Replacements in a nanobody designed against a YCII-related protein

The target was a YCII-related domain-containing protein from Alphaproteobacteria, possibly a single domain of it.

Target sequence: MKPRFVLVVASSPKPGRESEYAEWYDLVHLPDVCKAKGVLNGRRLIALDSSPATPPGAQISVFDLDVEDPAAVMAEIMERTRSGEFGSSDSVDSASVKIWYYKPA

Starting nanobody, numbered sequentially along the chain: QVQLQESGGGLVQAGGSLRLSCVASGRTLSNYFMVWFRQAPGKERKFVAAILNENTFYAESVKGRFTISRDNAKNTVHLQMNSLKPEDTAVYYCHSLSISTREDYWGKGTQVTVSS

In silico complex, binder last:
């Protein structure tokens, strides 16, 4: 199914916490985000060794969305994180987080 | 103790502009999600705009009219509101959320009233 939008997230762990971050992301964060209304799926991508100049543990996540407004998805994720329903991790380097919305061409 | 204080609200005629500010004290919030919400009388609180690092997000109803920005040196977030409409009338709340700890803080709100 072709999504209306794609949410792209770049993020990195704090130095020395790469395994903790990856484990939390796969076991907690991806499942949580996929519970949000209109999130169809999600996957975590890691850089190939051949990729130029990526920080250790840096990753991109991609989420397919079927929503009218992608900002509503982010608002829901923020609220469910605030309430404790969605998990969080102290292993994330918050300053590294970058977020984009794309649409199929 | 972290506190958020909004300012810049007031009464303005339709088509006018206002600039809201939210100043944080007690802790640097440069790595927090900073969010503006608004609540009209008798309505649910609704998302307006958010910023994390350089990433900005807007509700569809305000795209192109409102701009969120952040001054980390002053621990302040702004909401520039242009082309205001009567339906923008609401109490505007500043909210912060740590994505790593779930710590969150709310301001007390500032009234924006747009007259026709």
């Amino acid at each position: 199914m072709k999504p209306r939008f794609v949410l792209v997230v770049a993020s990195s762990p704090k130095p020395g916490r790469e395994s903790e971050y990856a484990e939390w992301y796969d076991l907690v964060h991806l499942p949580d985000v996929c519970k949000a209304k209109g999130v169809l799926n999600g996957r975590r991508l890691i850089a190939l060794d051949s990729s130029p100049a990526t920080p250790p543990g840096a990753q991109i996540s991609v989420f397919d969305l079927d929503v009218e407004d992608p900002a509503a998805v982010m608002a829901e994720i923020m609220e469910r994180t605030r309430s404790g329903e969605f998990g969080s991790s102290d292993s994330v380097d918050s300053a590294s987080v970058k977020i984009w919305y794309y649409k199929p061409a | 103790q972290v506190q958020l204080q909004e300012s810049g609200g007031g009464l303005v005629q339709a088509g006018g502009s206002l600039r809201l500010s939210c100043v944080a004290s007690g802790r640097t919030l440069s790595n927090y999600f900073m969010v503006w919400f608004r609540q009209a009388p008798g309505k649910e609180r609704k998302f307006v705009a958010a910023i994390l690092n350089e990433n900005t997000f807007y509700a569809e109803s305000v795209k192109g009219r409102f701009t969120i920005s952040r001054d980390n040196a002053k621990n302040t977030v702004h909401l520039q509101m242009n082309s205001l409409k009567p339906e923008d009338t609401a109490v505007y709340y500043c909210h912060s959320l740590s994505i790593s700890t779930r710590e969150d803080y709310w301001g007390k709100g500032t009234q924006v009233t747009v007259s026709s």

All structures and outcomes described here were predicted by computation, and none was measured.

The first mutant combined A50L and N53T in the binder's CDR2. Ala50 had grazed target Met78, while Asn53 had hydrogen-bonded to the backbone of target Ser94 and Val97 and rested against Ala95. The mutant was predicted to bind far worse than the starting design, which remained the incumbent. No reliable pose emerged. Threonine may have been too short to reach the backbone, or leucine may have crowded Met78, but the two effects could not be separated.

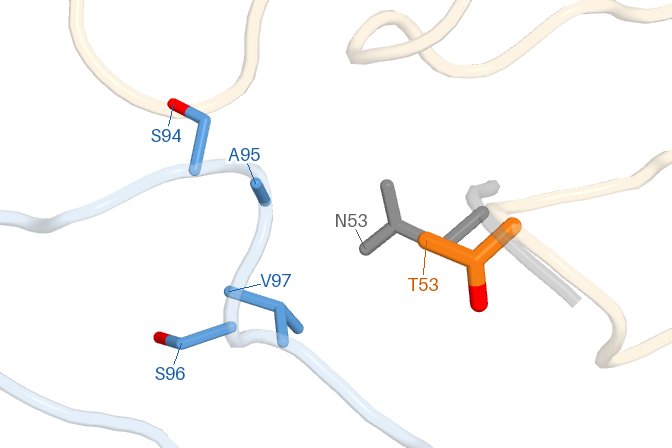
Binder replacement N53T beside target Ser94, Ala95, Ser96 and Val97, with the old side chain in gray, the new one in orange and target residues in blue. The close-ups each come from a single predicted structure, whose polar contacts are dashed; only those that persist from model to model count as bonds in the text.

I99T altered a CDR3 isoleucine that had packed against target Ser94. Adding it was expected to make binding much weaker, and the complex could not be modelled with confidence. Threonine keeps the branched shape but is smaller and polar, so the site probably depended on isoleucine's nonpolar bulk.

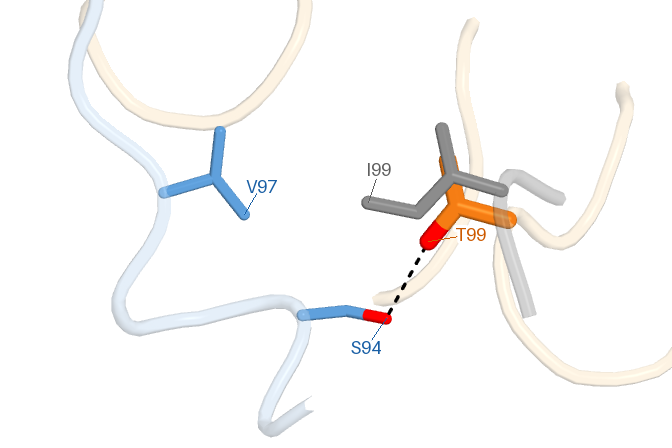
Binder replacement I99T near target Ser94 and Val97.

N31M changed a CDR1 asparagine lying against target Ser94 and Ala95. The prediction was reduced binding, with no dependable placement of the binder. The longer methionine may have lacked room beside this short target helix.

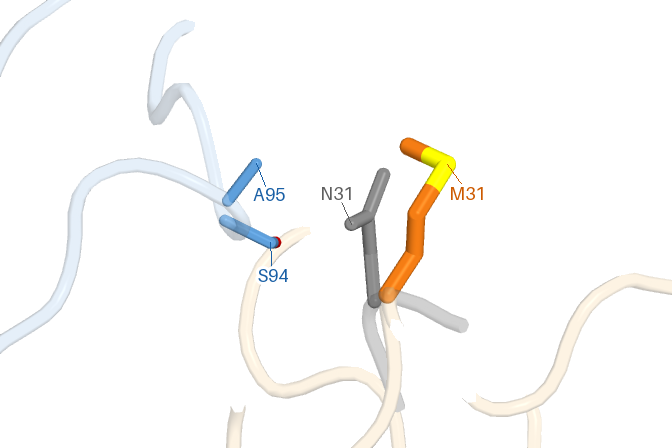
Binder replacement N31M near target Ser94 and Ala95.

R102N replaced a CDR3 arginine that had lain along target Thr81, Gly84 and Ser88 and hydrogen-bonded to Ser88. Computed binding strength seemed far lower than for the incumbent, and the pose was uncertain. Asparagine can also donate hydrogen bonds, but it presumably could not span the same stretch of the target.

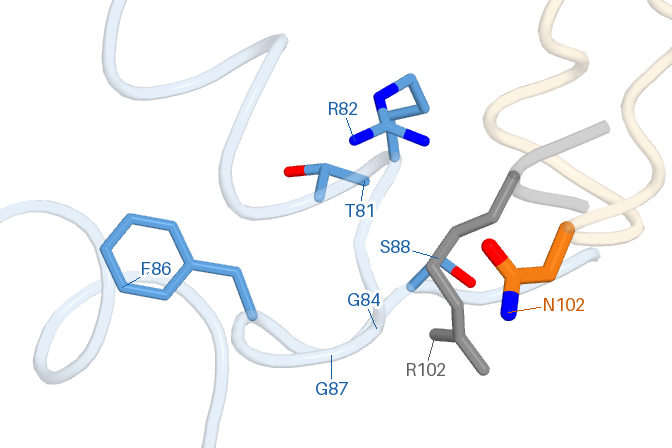
Binder replacement R102N near target Thr81, Gly84 and Ser88.

L97G and R102G together removed two CDR3 side chains. Leu97 had packed against target Met78 and Arg82, and Arg102 against Thr81, Gly84 and Ser88. In the model, the pair left the binder holding the target less tightly, with no trustworthy pose. Lost packing and a floppier loop were both plausible causes. The contacts did not explain why this loss was milder than with R102N alone.

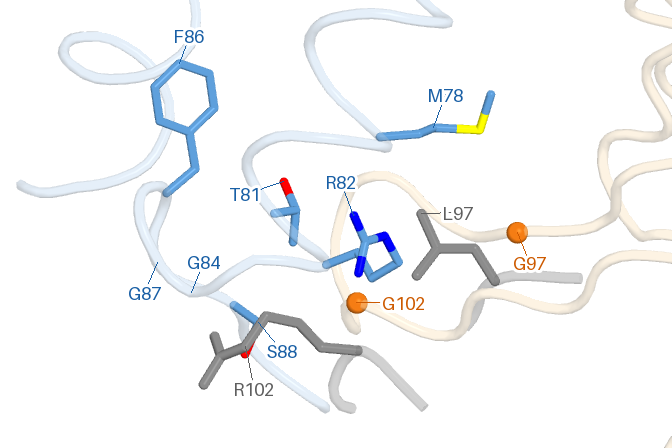
Binder replacements L97G and R102G near target Met78, Thr81, Arg82, Gly84 and Ser88.

The next mutant paired N53L with R102S, changing the binder's hydrogen-bond partners for the target backbone at Ser94 and Val97 and for target Ser88. It was flagged for a large predicted loss of affinity and yielded no convincing complex. A leucine side chain cannot form hydrogen bonds, and serine has little of arginine's reach, so either replacement could have been responsible.

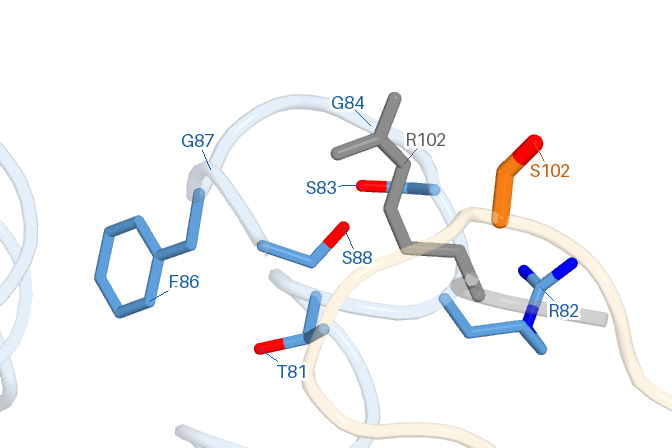
Binder replacement R102S, with the mutant laid onto the earlier design's pose, near target Thr81, Gly84 and Ser88.

N31G removed the CDR1 side chain that had touched target Ser94 and Ala95. This mutant was predicted to bind better and became the incumbent. Gly31 only brushed Ser94, so added contact did not account for the gain. Taken with the methionine result, this suggested that the position favored little bulk, or that the loop benefited from backbone angles accessible to glycine.

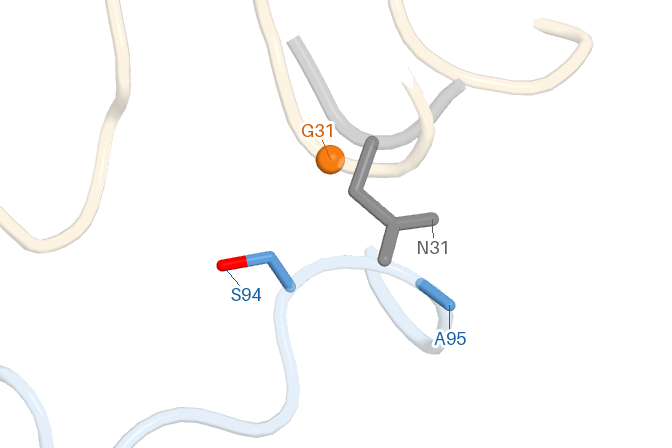
Binder replacement N31G near target Ser94 and Ala95.

L52F enlarged a CDR2 leucine that had packed against target Val97. Adding it to the incumbent was expected to weaken binding. Phe52 still met Val97 but gained no other partner. The rigid ring may have fitted this small nonpolar patch less well than leucine did.

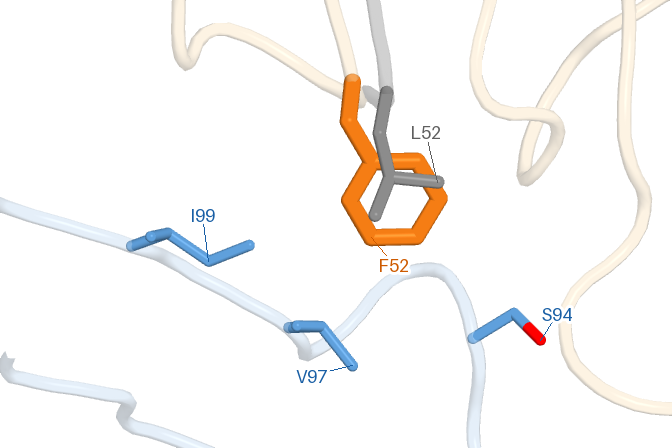
Binder replacement L52F near target Ser94, Val97 and Ile99.

N55S shortened a CDR2 asparagine that had hydrogen-bonded to the backbone of target Val97 and Ile99 and packed against Lys98 and Ile99. The predicted effect was enhanced binding, and the mutant, still carrying N31G, became the incumbent. Ser55 kept only the hydrogen bond and packing with target Ile99, while the binder's own Ile99 gained contact with target Val97. A compact hydroxyl group may have satisfied the edge of the target strand while letting the loops settle closer.

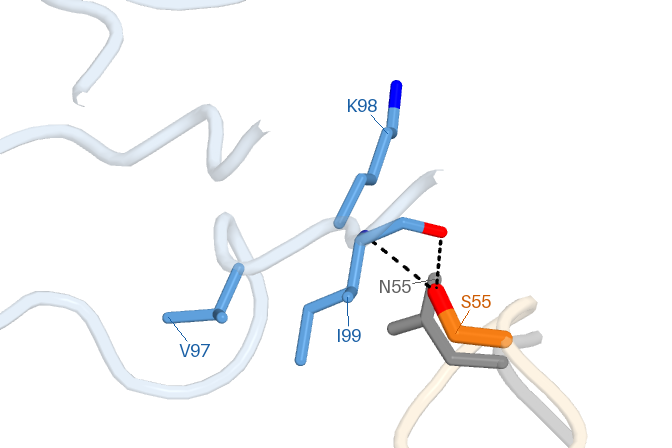
Binder replacement N55S near target Val97, Lys98 and Ile99.

L52I exchanged the binder leucine on target Val97 for its isomer. Modelled binding strength seemed about level with that of the incumbent, which was retained. Ile52 still packed against Val97, suggesting that either aliphatic shape served. Binder Ala50 and Ile99 lost their contacts with target Met78 and Val97, respectively, and a salt bridge from binder Lys63 to target Asp69 disappeared, all at no evident net cost.

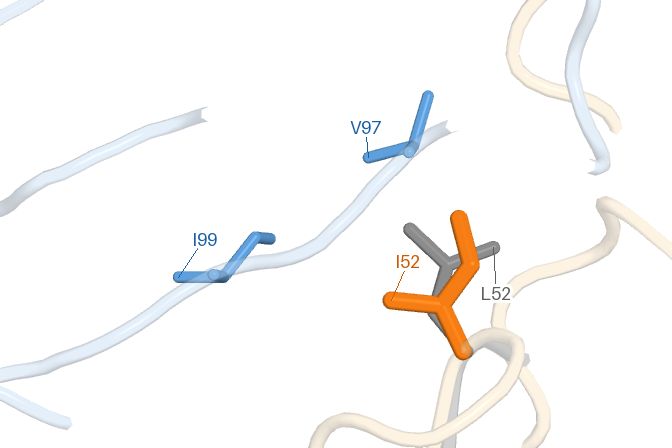
Binder replacement L52I near target Val97 and Ile99.

F33P replaced a CDR1 phenylalanine that had rested on Met74 and Met78 of a target helix. It left the binder gripping far less tightly in the prediction, and no reliable pose was found. Aromatic rings pack well against methionine, and proline probably both gave up that packing and distorted the binder's backbone.

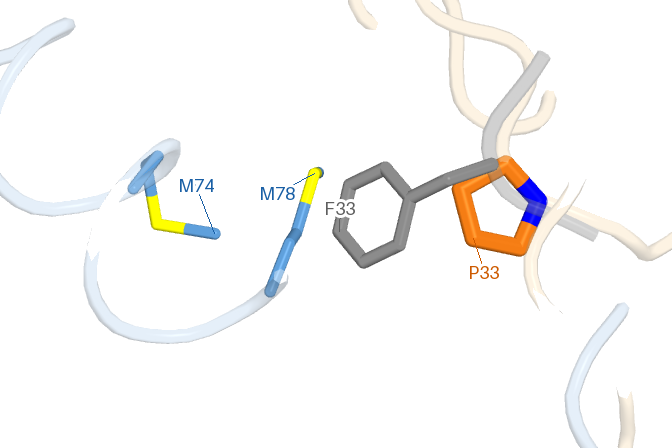
Binder replacement F33P near target Met74 and Met78.

D104E lengthened a CDR3 aspartate that touched target Arg82. It registered as essentially neutral for predicted affinity and was not carried forward. Glu104 packed against Arg82 and formed a salt bridge with it. Aspartate had made the same bridge in the starting design, so either acid appeared able to serve this flexible, positively charged partner.

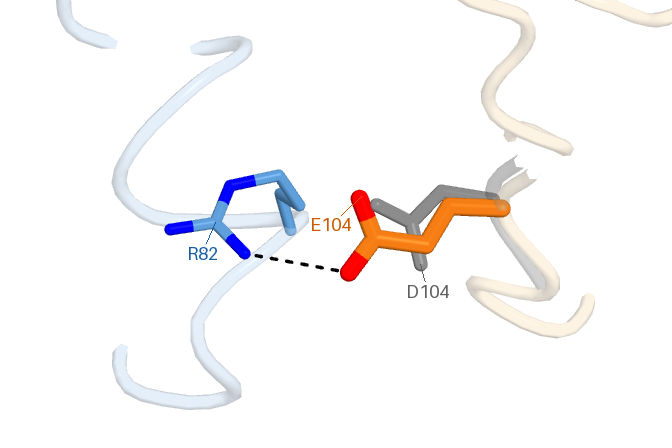
Binder replacement D104E near target Arg82.

N53H changed only the CDR2 asparagine that bonded to the backbone of target Ser94 and Val97 and touched Ala95. The mutant was predicted to bind far worse, and its position on the target was unresolved. Histidine is polar, but its ring probably could not reproduce the geometry of the amide. This agreed with the losses in both double mutants that had lacked Asn53.

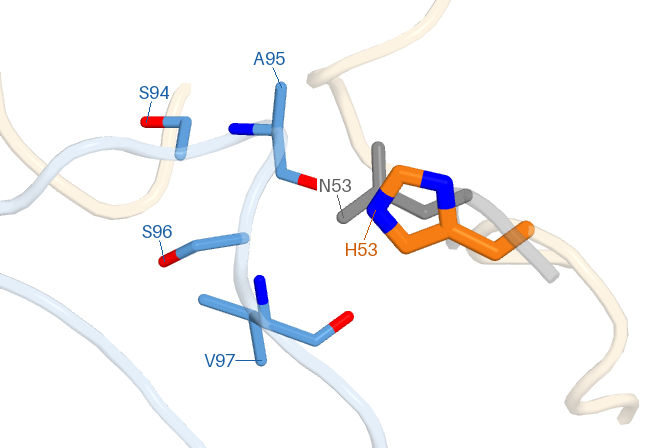
Binder replacement N53H near target Ser94, Ala95, Ser96 and Val97.

R102L replaced the binder arginine that, in this incumbent, packed against target Thr81, Gly84 and Ser88 without the earlier hydrogen bond. Adding it was expected to make binding much weaker, and no confident complex resulted. Since both a shorter polar residue and a shorter nonpolar one had fared poorly, the site seemed to need arginine's length, perhaps together with its charged tip.

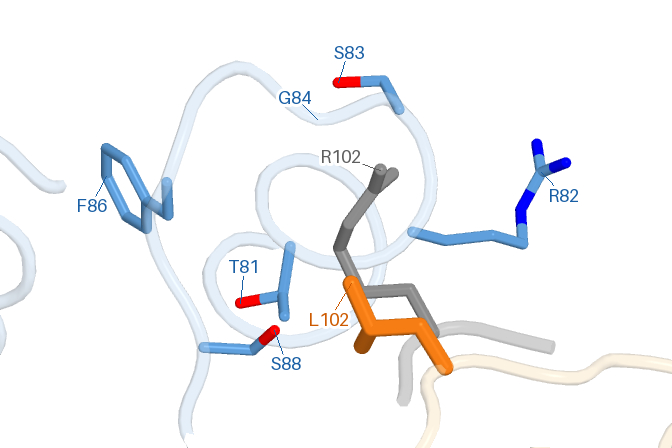
Binder replacement R102L near target Thr81, Gly84 and Ser88.

S55L replaced the CDR2 serine that packed against target Ile99 and hydrogen-bonded to its backbone. The prediction was sharply reduced binding, without a dependable pose. Leucine probably crowded the strand edge while offering its backbone no polar partner.

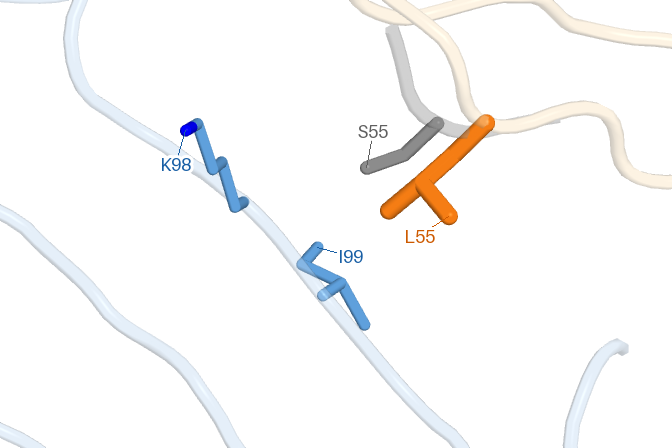
Binder replacement S55L near target Lys98 and Ile99.

L52M and S55D were combined in CDR2, where Leu52 had touched target Val97 and Ser55 had bonded to the backbone of target Ile99. Computed binding strength seemed far below the incumbent's, and the binder could not be placed with confidence. Flexible methionine may have packed less well, or aspartate's charge may have been unwelcome at the strand edge. This mutant alone could not distinguish the two.

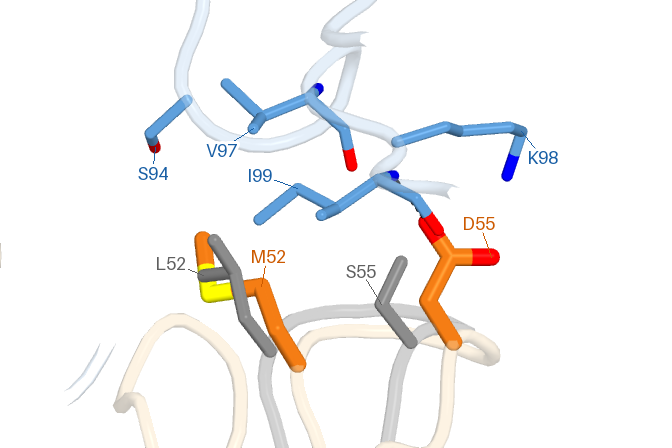
Binder replacements L52M and S55D near target Val97, Lys98 and Ile99.

S30I in CDR1 was paired with S100N in CDR3. Ser30 had only skimmed target Ala95, and Ser100 had hydrogen-bonded through its own backbone to target Ser88. The pair left the binder attached more tightly in the model, and this mutant became the incumbent. Ile30 packed against Ala95. Asn100 kept the bond to Ser88, added hydrogen bonds to target Ser94 and to the backbone of Ser89 and Val92, and touched Asp90, although binder Ile99 lost contact with target Val97. An amide, which both donates and accepts hydrogen bonds, plausibly suited this polar loop, but neither replacement was tested alone.

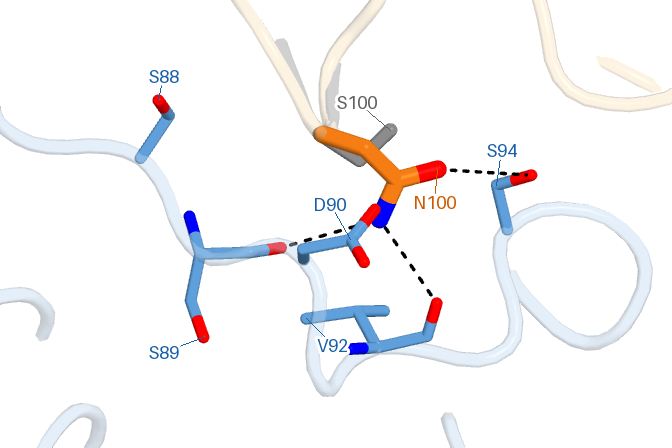
Binder replacement S100N near target Ser88, Ser89, Asp90, Val92 and Ser94.

I99W enlarged the CDR3 isoleucine that packed against target Ser94. It was flagged for a large predicted drop in affinity. Trp99 lay against target His29 instead, and binder Arg102 lost its packing with target Thr81 and Ser88. The bulky ring apparently displaced the loop. Together with I99T, this pointed to a site suited to a medium-sized nonpolar residue.

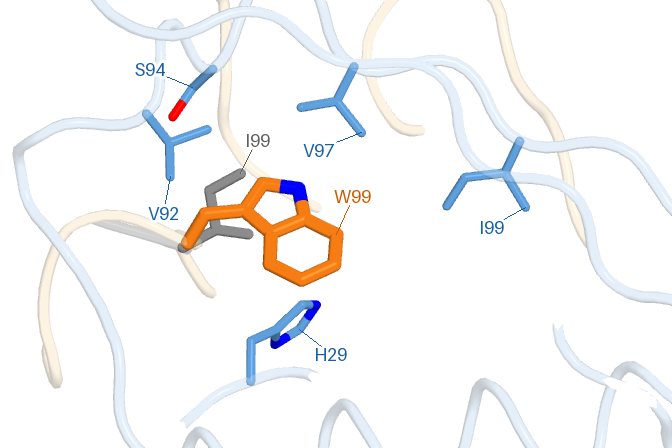
Binder replacement I99W near target His29, Val92, Ser94 and Val97.

S55D was then made alone, at the binder serine bonded to the backbone of target Ile99. The mutant was predicted to bind far worse and gave no reliable pose, so this replacement could have sufficed for the loss seen alongside L52M. Unlike serine and asparagine, a charged aspartate side chain cannot donate a hydrogen bond. It may also have been repelled by backbone carbonyls or by the neighboring binder Glu54, despite the nearby target Lys98.

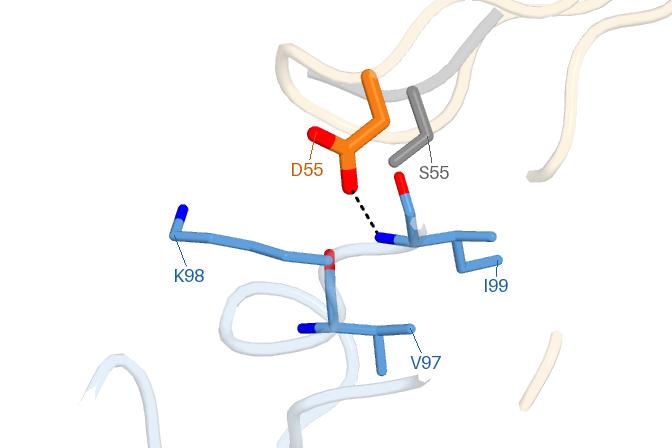
Binder replacement S55D near target Val97, Lys98 and Ile99.

The best design overall carried S30I, N31G, N55S and S100N. It was predicted to bind far better than the starting nanobody, and its interface was modelled with confidence.

Final sequence: QVQLQESGGGLVQAGGSLRLSCVASGRTLIGYFMVWFRQAPGKERKFVAAILNESTFYAESVKGRFTISRDNAKNTVHLQMNSLKPEDTAVYYCHSLSINTREDYWGKGTQVTVSS

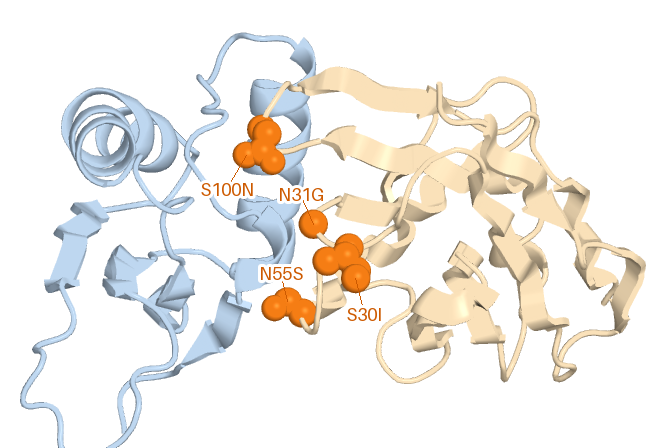
The final complex, with the target in pale blue, the binder in pale orange and the side chains that differ from the start as orange spheres.

The predictions favored a binder that covered the target's methionine-bearing helix with nonpolar side chains and met its exposed backbone with neutral polar ones. Binder Phe33, Phe47, Ala50, Phe57 and Leu97 covered the patch around target Met74 and Met78, although only Phe33 among them was tested alone. Along target residues 94 to 99, the preferred binder residues were asparagine at 53, a small hydrogen-bond donor such as serine at 55, and leucine or isoleucine at 52. Binder Glu54 also paired with target Lys98 in the final model.

In CDR3, the predictions favored isoleucine at 99, the long arginine at 102 and either acid at 104, opposite target Arg82. Asparagine at 100, facing the target's polar loop, was favored as a pair with isoleucine at 30 in CDR1, where glycine was preferred at 31. They argued against added bulk at binder positions 31, 52, 55 and 99, a smaller polar residue at 99, a negative charge at 55, proline at 33, and giving up Asn53 or Arg102.